# Editing a minibinder against NusB

The target is the transcription antitermination protein NusB from Rhodospirillales.

Target sequence: MSSSSSKDPLPKRRAVARLMAVQALYQIQVADQTVDEVLAQHLAGPLRLDEDDADADIAAPDREHLVAVVRDASGKSADIDVMISKCLSSGWELERIEPLLRAILQAGVAELCMGKKDLPPKAVISEYTDIARSFYDGPEVGLVNAVLDRLAKTLHDGKIG

Starting binder sequence: ERRRRRRKEELRELIELFYRFWYRLVKLIMRRRRNGGGDDDDEEYRELVPIVFELMDRIDEGFEEIKQ

Here is the predicted structure of the unmutated complex.
Amino acid sequence: MSSSSSKDPLPKRRAVARLMAVQALYQIQVADQTVDEVLAQHLAGPLRLDEDDADADIAAPDREHLVAVVRDASGKSADIDVMISKCLSSGWELERIEPLLRAILQAGVAELCMGKKDLPPKAVISEYTDIARSFYDGPEVGLVNAVLDRLAKTLHDGKIG
Amino acid sequence: ERRRRRRKEELRELIELFYRFWYRLVKLIMRRRRNGGGDDDDEEYRELVPIVFELMDRIDEGFEEIKQ
Repeated sequence: MSSSSSKDPLPKRRAVARLMAVQALYQIQVADQTVDEVLAQHLAGPLRLDEDDADADIAAPDREHLVAVVRDASGKSADIDVMISKCLSSGWELERIEPLLRAILQAGVAELCMGKKDLPPKAVISEYTDIARSFYDGPEVGLVNAVLDRLAKTLHDGKIG
Repeated sequence: ERRRRRRKEELRELIELFYRFWYRLVKLIMRRRRNGGGDDDDEEYRELVPIVFELMDRIDEGFEEIKQ
């Protein structure tokens, strides 16, 4: 029996990981918890509670992706905030952005910066825009899409490095 | 001192509740994407999102109070 074979496709497991990463980044930002504390909570919780649910209804999160997004977004937070600020449209100020929306942006920027071949920028932008759509009915959805799209174009032109 | 210690314990409980509701919301989001939305899933989703926002507001306010 191959233990490396997954019952769920990688895109579904990554979608779950992104949603969990957004929550983790919110918790780190608002509750002043360390990355290690929050990741320990996340890695224990979903995997320990989900025997029937994981098999029946929902993919287990891609644990490596969850850890990578949370660690990169937290570890590079100053650089990421600068990148977000440069991409904000008129009328938005980073300091006034709601903590959840900021977490969505930070996770999206961190993932775009990874530059992995199996993480096409258009797909990453679409996924984080969809996360924003799950929580917001207003201009916040357009903000996420616009900021991440502008950043992706900047990364393509100038290459981070 | 005792009031501040109790407040920190309350905030930890709110964070755990927020995490549990967030995870339940993740399940609904993923089911809705797979199935295109069912009546029961849509109803639970619409009920759960405001609860998650309320928990976030209480957590944010609580940690702001502690900073004073």

All structures and binding outcomes here are computed predictions, not laboratory measurements.

## Trial 1: Asp60Glu

Q: Asp60, on the binder's second helix, only grazes the target's Tyr26 and Val30. What does lengthening it to glutamate do?

A: The result is a better predicted binder and becomes the template, the best design so far, on which further edits are made. Glu60 hydrogen-bonds to Tyr26 and lies against that residue, Val30 and Pro99. The extra methylene probably brings the carboxylate within comfortable reach.

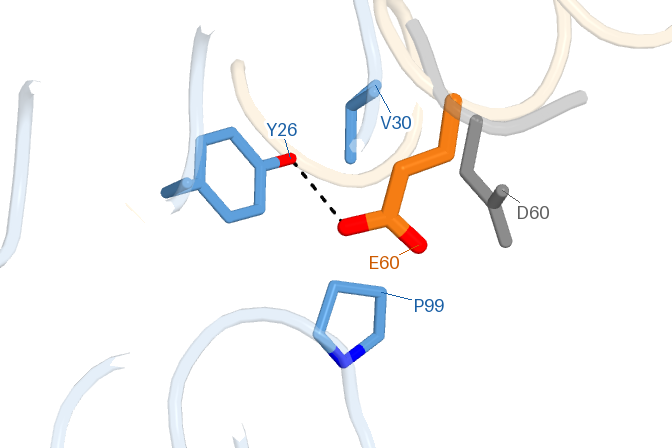
Asp60Glu beside Tyr26, Val30 and Pro99, with the old side chain gray, the new one orange and target residues blue. The close-ups each come from a single predicted structure, whose polar contacts are dashed; the description keeps to bonds found in a majority of the models.

## Trial 2: Met56Phe

Q: Met56, in helix 2, rests against the target's Tyr26 and Leu100, and its backbone hydrogen-bonds to Tyr26. How does phenylalanine fare here?

A: It is far less likely to bind, by the model, and the template stays. No reliable bound arrangement emerges. A rigid ring may fit poorly where flexible methionine can adapt.

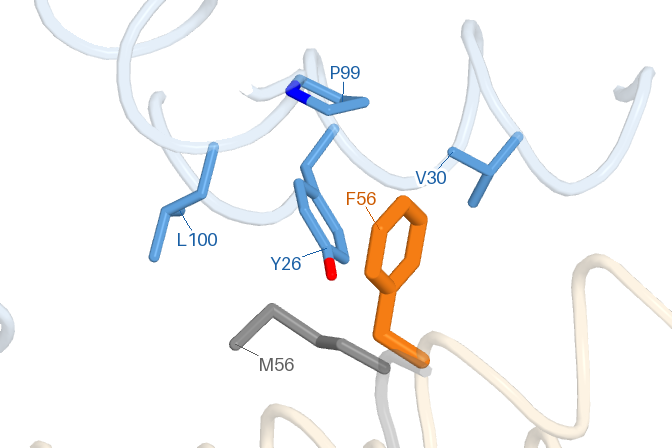
Met56Phe with the target's Tyr26, Val30, Pro99 and Leu100.

## Trial 3: Tyr19Arg + Arg34Asp + Met56Phe

Q: In helix 1, Tyr19 touches the target's Met20, Gln23, His42 and Pro46, and Arg34 forms a salt bridge with its Asp57. What if both change along with Met56, the neighbor of target Tyr26 and Leu100?

A: The combination is a poorer predicted binder and is dropped. Arg19 meets the target's Leu47 and the backbone of Gln41, Asp34 pairs with Lys12, and Phe56 keeps methionine's contacts. Given trial 2, Phe56 is a suspect, but the effects cannot be separated.

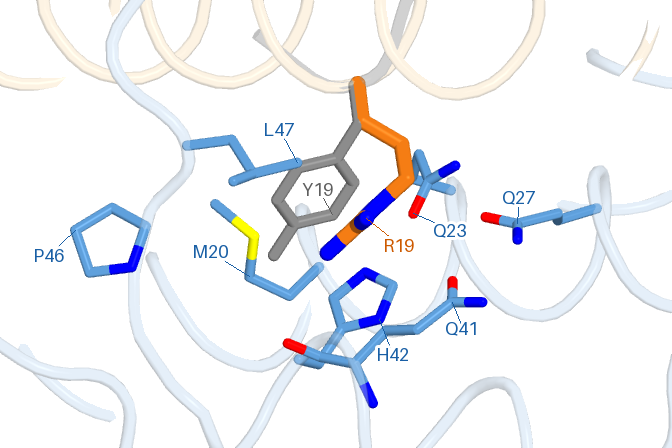
Tyr19Arg among target residues including Met20, Gln41, His42 and Leu47.

## Trial 4: Tyr19Leu

Q: What happens when leucine replaces Tyr19, the ring lying across the target's Met20, Gln23, His42 and Pro46?

A: Predicted binding is about the same, so the template stands. Leu19 touches only Gln23, while the binder's Tyr23 gains a hydrogen bond to target His42, which may compensate.

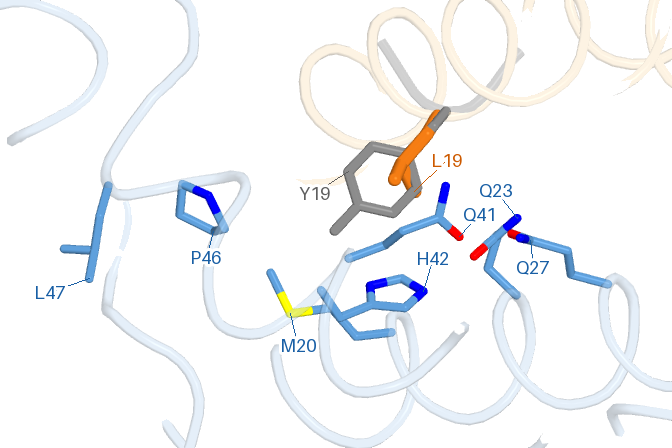
Tyr19Leu near the target's Met20, Gln23, His42 and Pro46.

## Trial 5: Arg34Asp + Tyr45His + Lys67Arg

Q: Arg34 pairs with the target's Asp57. In helix 2, Tyr45 hydrogen-bonds to the backbone of target Ser134, and Lys67 has no lasting partner. What comes of editing these together?

A: This design is more likely to bind, by the model, and all three edits enter the template. Asp34 forms a salt bridge with the target's Lys12, His45 preserves the Ser134 bond, and Arg67 hydrogen-bonds to the backbone of Val30. An acid plausibly suits the spot beside Lys12, where the starting arginine met a like charge, but no edit can be credited alone.

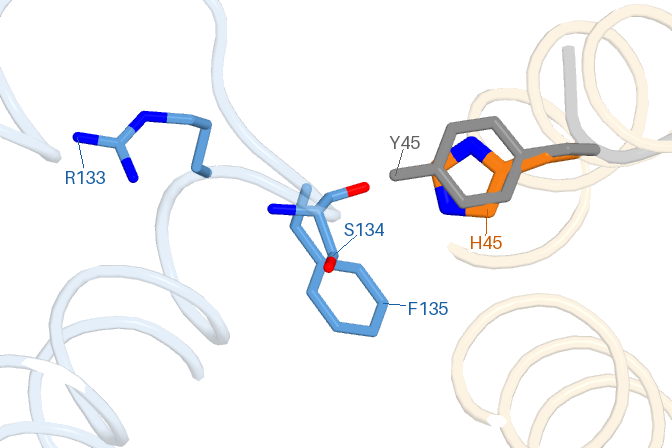
Tyr45His beside the target's Arg133, Ser134 and Phe135.

## Trial 6: Met56Phe

Q: Met56 still sits against the target's Tyr26 and Leu100. How does phenylalanine do on the updated template?

A: It gives a much poorer predicted binder and is discarded. Phe56 keeps the local contacts, but the binder's Trp22 loses its hydrogen bond to target Leu19 and its contact with Val22, and binder Tyr19 shifts toward Gln27. The ring may crowd the core and unseat helix 1.

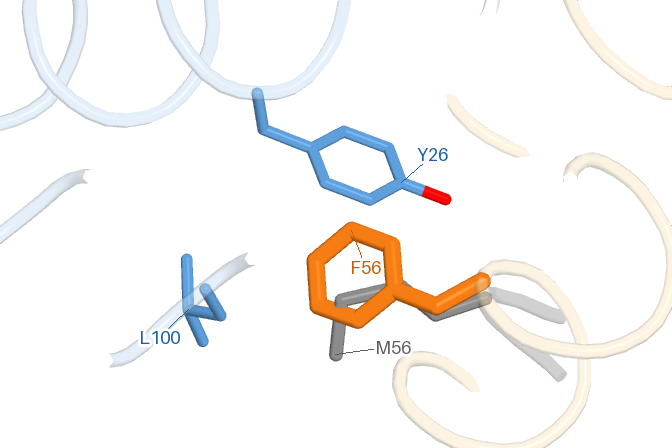
Met56Phe against the target's Tyr26 and Leu100.

## Trial 7: Phe63Ala

Q: Phe63, late in helix 2, leans on the target's Ala31. What follows from trimming it to alanine?

A: The design is about as likely to bind, by the model, and the template is retained. Ala63 touches the target's Val30, and binder Arg67 gains a salt bridge with Asp32. The ring appears dispensable at this edge.

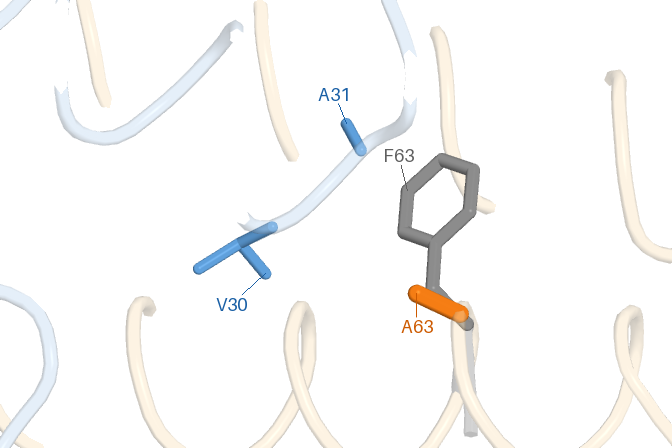
Phe63Ala near the target's Val30 and Ala31.

## Trial 8: Lys27Thr

Q: Lys27, in helix 1, hydrogen-bonds to the backbone of Asp55 and touches Ile58, both in a target loop. How does the shorter threonine compare?

A: It is an equally good predicted binder, and Lys27 stays. Thr27 loses the bond and only brushes Ile58. An exposed hydrogen bond to a loop may be worth little when water can replace it.

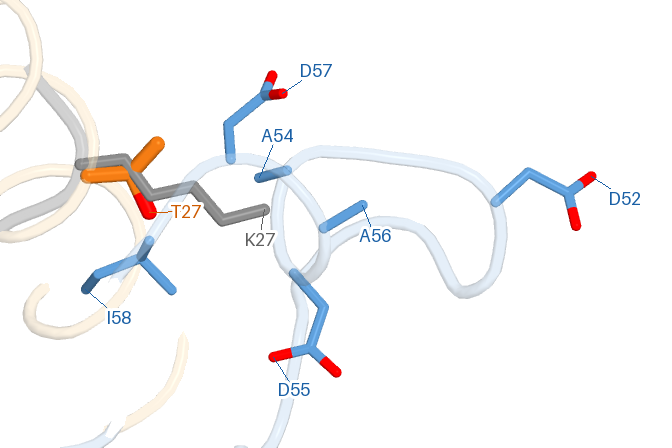
Lys27Thr beside the target loop containing Asp55 and Ile58.

## Trial 9: Arg67Lys

Q: Arg67 hydrogen-bonds to the backbone of the target's Val30. What does restoring lysine do?

A: Predicted binding hardly moves, and the template keeps arginine. Lys67 finds no consistent partner. This suggests that the gain in trial 5 came mainly from Asp34, His45 or both.

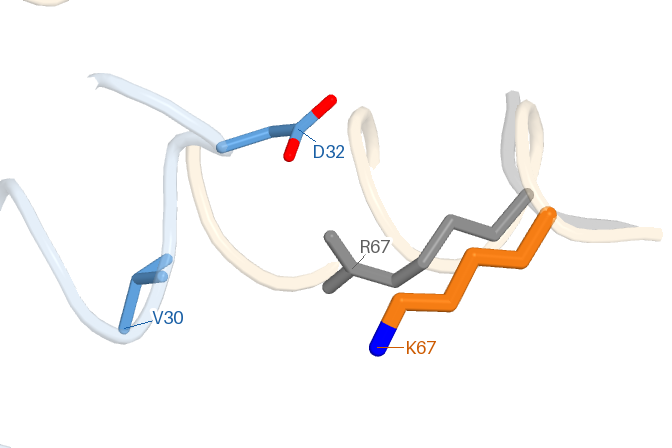
Arg67Lys near the target's Val30 and Asp32.

## Trial 10: Phe53Glu + Glu60Val + Arg67Thr

Q: Along helix 2, Phe53 nestles among the target's Leu100, Phe135 and Tyr136, Glu60 bonds to Tyr26, and Arg67 to the Val30 backbone. How does the design respond to replacing all three?

A: It becomes a far poorer predicted binder, so none is kept. Glu53 scarcely reaches Phe135, Val60 touches only Val30, and Thr67 makes no stable contact. Putting a charge at a hydrophobic patch and losing the Tyr26 bond could both contribute.

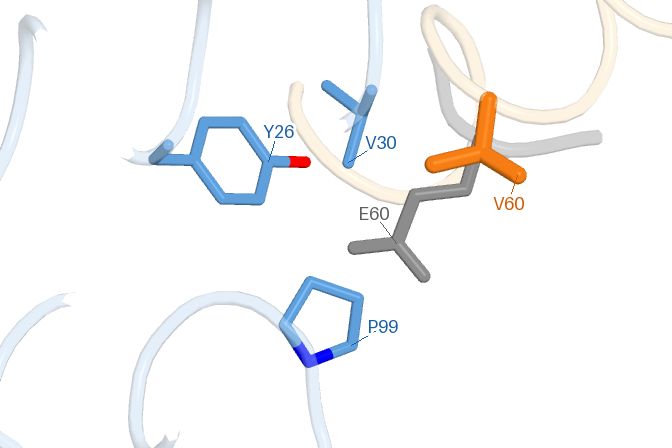
Glu60Val with the target's Tyr26, Val30 and Pro99.

## Trial 11: Leu25Tyr

Q: Leu25, in helix 1, lies against the target's Phe135. What is the effect of tyrosine here?

A: The variant is less likely to bind, by the model, and Leu25 remains. Tyr25 keeps Phe135 and adds a hydrogen bond to the Ser134 backbone, but binder Val26 loses touch with target Ile58. Its bulk may nudge the helix, costing more than the bond repays.

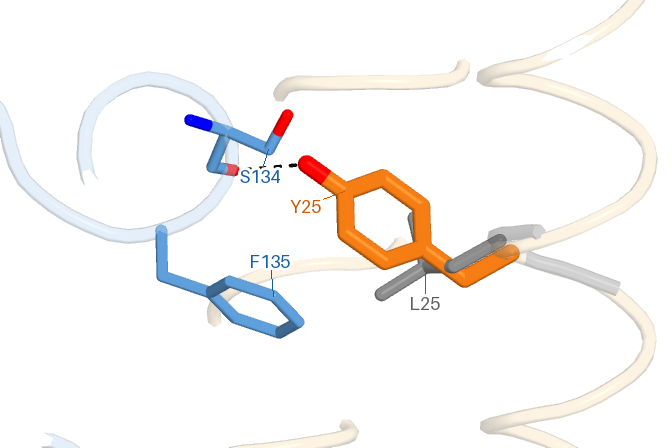
Leu25Tyr beside the target's Ser134 and Phe135.

## Trial 12: Glu60Ala

Q: Glu60 hydrogen-bonds to the target's Tyr26 and also contacts Val30 and Pro99. How does alanine perform in its place?

A: Alanine makes a poorer predicted binder, leaving the template unchanged. Ala60 just skims Val30. The loss of both the hydrogen bond and the surrounding contact probably explains the decline.

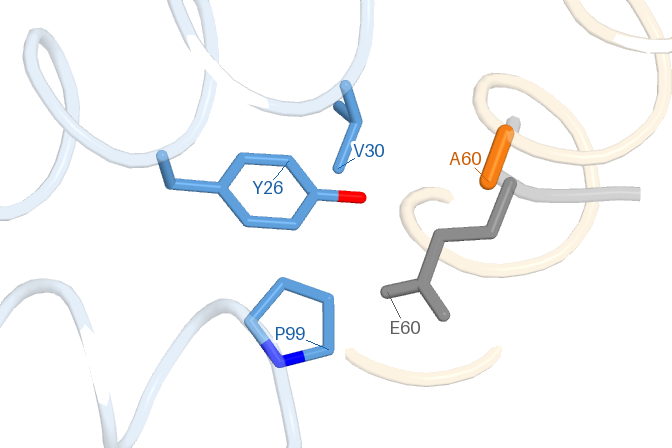
Glu60Ala facing the target's Tyr26, Val30 and Pro99.

## Trial 13: Val26Lys + Val49Gln + Glu60Trp

Q: Val26, in helix 1, touches the target's Leu19 and Ile58. In helix 2, Val49 meets Phe135 and Glu60 bonds to Tyr26. What do these replacements do together?

A: By the model, the design is much less likely to bind, and it is set aside. The binder cannot be placed with confidence. Polar groups at hydrophobic contacts, or a bulky ring in place of the acid, could be responsible.

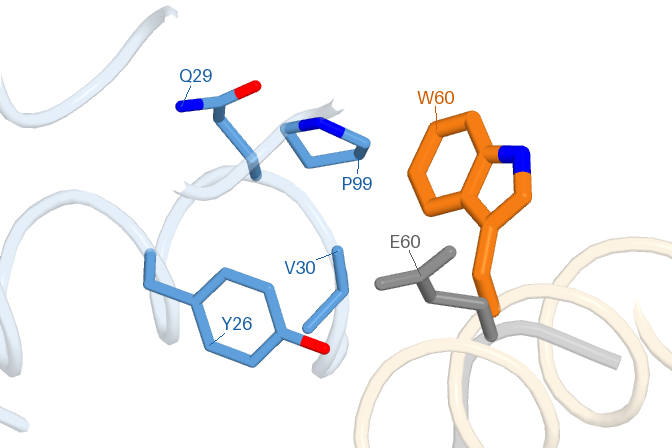
Glu60Trp with the target's Tyr26, Gln29, Val30 and Pro99.

## Trial 14: Arg24Asn + Arg33Asn + Met56Glu

Q: In helix 1, Arg24 has no regular partner and Arg33 forms a salt bridge with the target's Glu127. Met56 adjoins target Tyr26 and Leu100. What is the outcome of changing this trio?

A: A much poorer predicted binder results, and the template holds. Asn24 touches the target's Leu49, but Asn33 loses the salt bridge. Glu56 bonds to the Leu100 backbone yet sits near the target's negative Glu98, and binder Glu60 loses its Tyr26 bond. Repulsion and the lost bonds may share the blame.

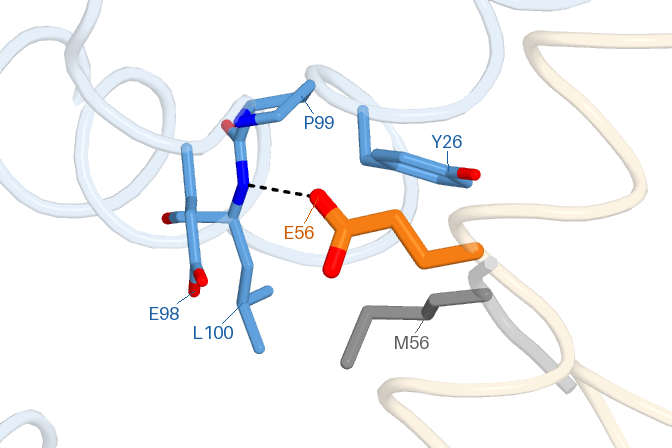
Met56Glu among the target's Tyr26, Glu98, Pro99 and Leu100.

## Trial 15: Glu60Gln

Q: Glutamine is a neutral counterpart of glutamate. How does it compare with Glu60, which contacts the target's Tyr26, Val30 and Pro99?

A: This version is less likely to bind, by the model, so Glu60 stays. Gln60 retains only Val30. Length alone seems insufficient, probably because a carboxylate accepts the tyrosine's hydrogen bond better than an amide.

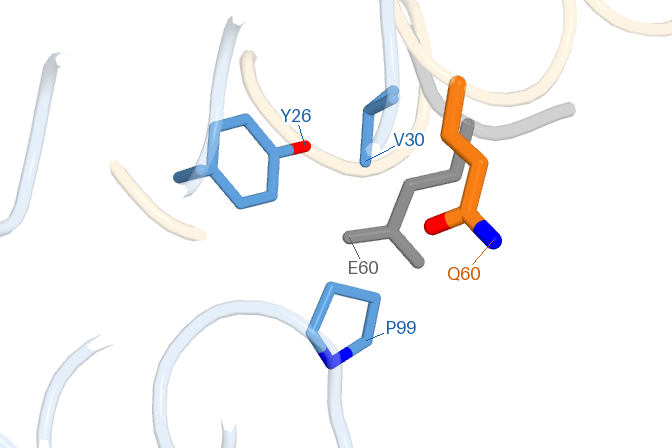
Glu60Gln near the target's Tyr26, Val30 and Pro99.

## Trial 16: Leu25Phe + Glu60Asp + Phe63Tyr

Q: Leu25 meets the target's Phe135, Glu60 spans Tyr26, Val30 and Pro99, and Phe63 touches Ala31. What do these chemically conservative edits yield?

A: They yield a far poorer predicted binder and are not adopted. Phe25 touches Ser134 and Phe135, Tyr63 keeps Ala31, and Asp60 bonds to Tyr26 without reaching Val30 or Pro99. Earlier trials cast suspicion on the shorter acid and a ring at position 25, though the contacts do not explain so large a drop.

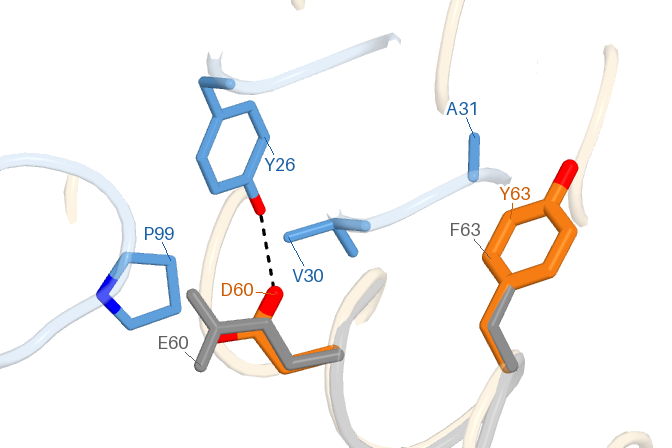
Glu60Asp + Phe63Tyr beside the target's Tyr26, Val30, Ala31 and Pro99.

## Trial 17: Trp22Leu

Q: Trp22, in helix 1, hydrogen-bonds to the backbone of the target's Leu19 and sits among Val22, Gln23, Leu100 and Phe135. What happens with leucine?

A: The design is far less likely to bind, by the model, and Trp22 is retained. No dependable complex is predicted. Leucine is smaller and lacks the indole NH, so it probably neither fills the pocket nor secures the helix.

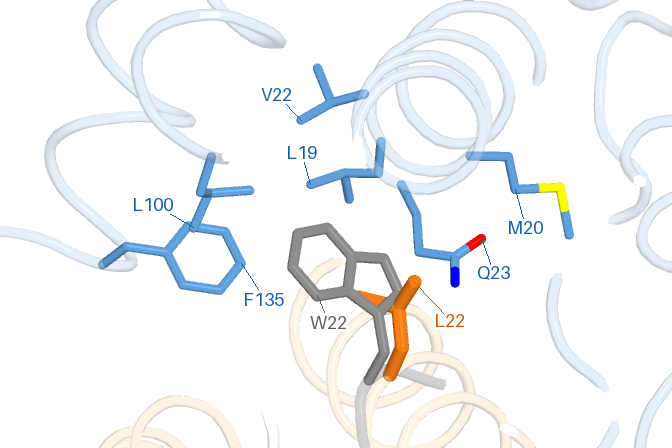
Trp22Leu amid the target's Leu19, Met20, Val22, Gln23, Leu100 and Phe135.

## Trial 18: Phe63Met

Q: How does flexible methionine compare with Phe63, which rests on the target's Ala31?

A: It is a comparable predicted binder and does not displace the template. Met63 touches Ala31 and Asp32, and binder Arg67 pairs with Asp32, while binder Val26 loses Ile58. As with alanine, the position appears tolerant.

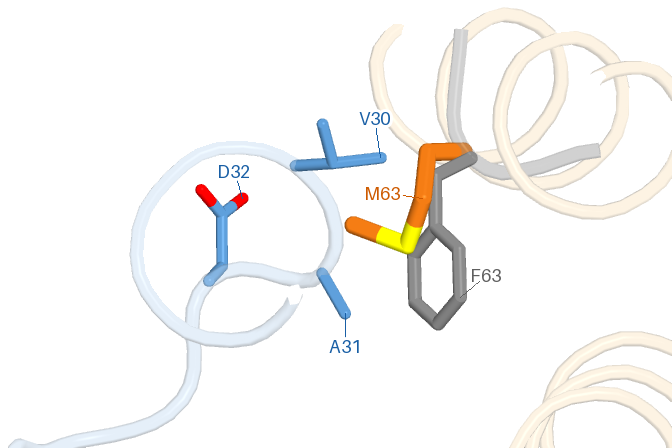
Phe63Met near the target's Val30, Ala31 and Asp32.

## The resulting design

The overall best is the design from trial 5, carrying Arg34Asp + Tyr45His + Asp60Glu + Lys67Arg. It is a better predicted binder than the start, with a confidently modelled interface.

Final binder sequence: ERRRRRRKEELRELIELFYRFWYRLVKLIMRRRDNGGGDDDDEEHRELVPIVFELMDRIEEGFEEIRQ

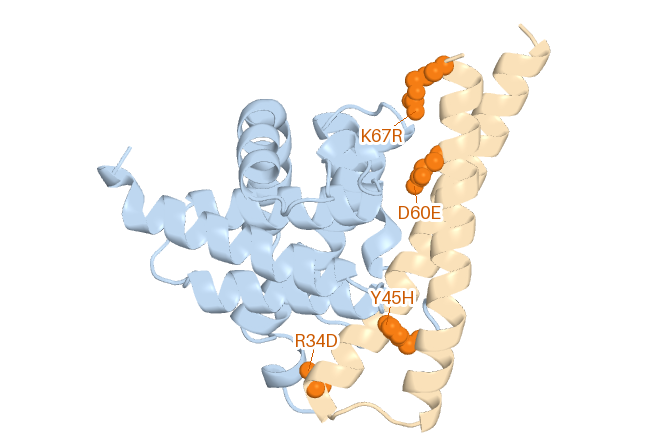
The final complex, with the target pale blue, the binder pale orange and side chains that differ from the start as orange spheres.

## What this target wants from a binder

The predictions favor a hydrophobic core around the target's Leu19, Tyr26, Leu100 and Phe135. On the binder, that means tryptophan at 22 to fill the pocket and donate a hydrogen bond, flexible methionine at 56, and leucine at 25. Val26, Val49 and Phe53 also look worth keeping, although they change only in combinations.

At binder position 60, the model prefers glutamate, which offers both reach and a carboxylate for the target's Tyr26. Arg33 and Asp34 complement target Glu127 and Lys12, and His45 bonds to the Ser134 backbone, but their individual worth is untested. Binder positions 19, 27, 63 and 67 tolerate the single edits tried.

The predictions argue against shrinking the binder's Trp22, placing rings at 25 or 56, and shortening or neutralizing Glu60. Less directly, they discourage charges in the hydrophobic core and an acid beside the target's Glu98.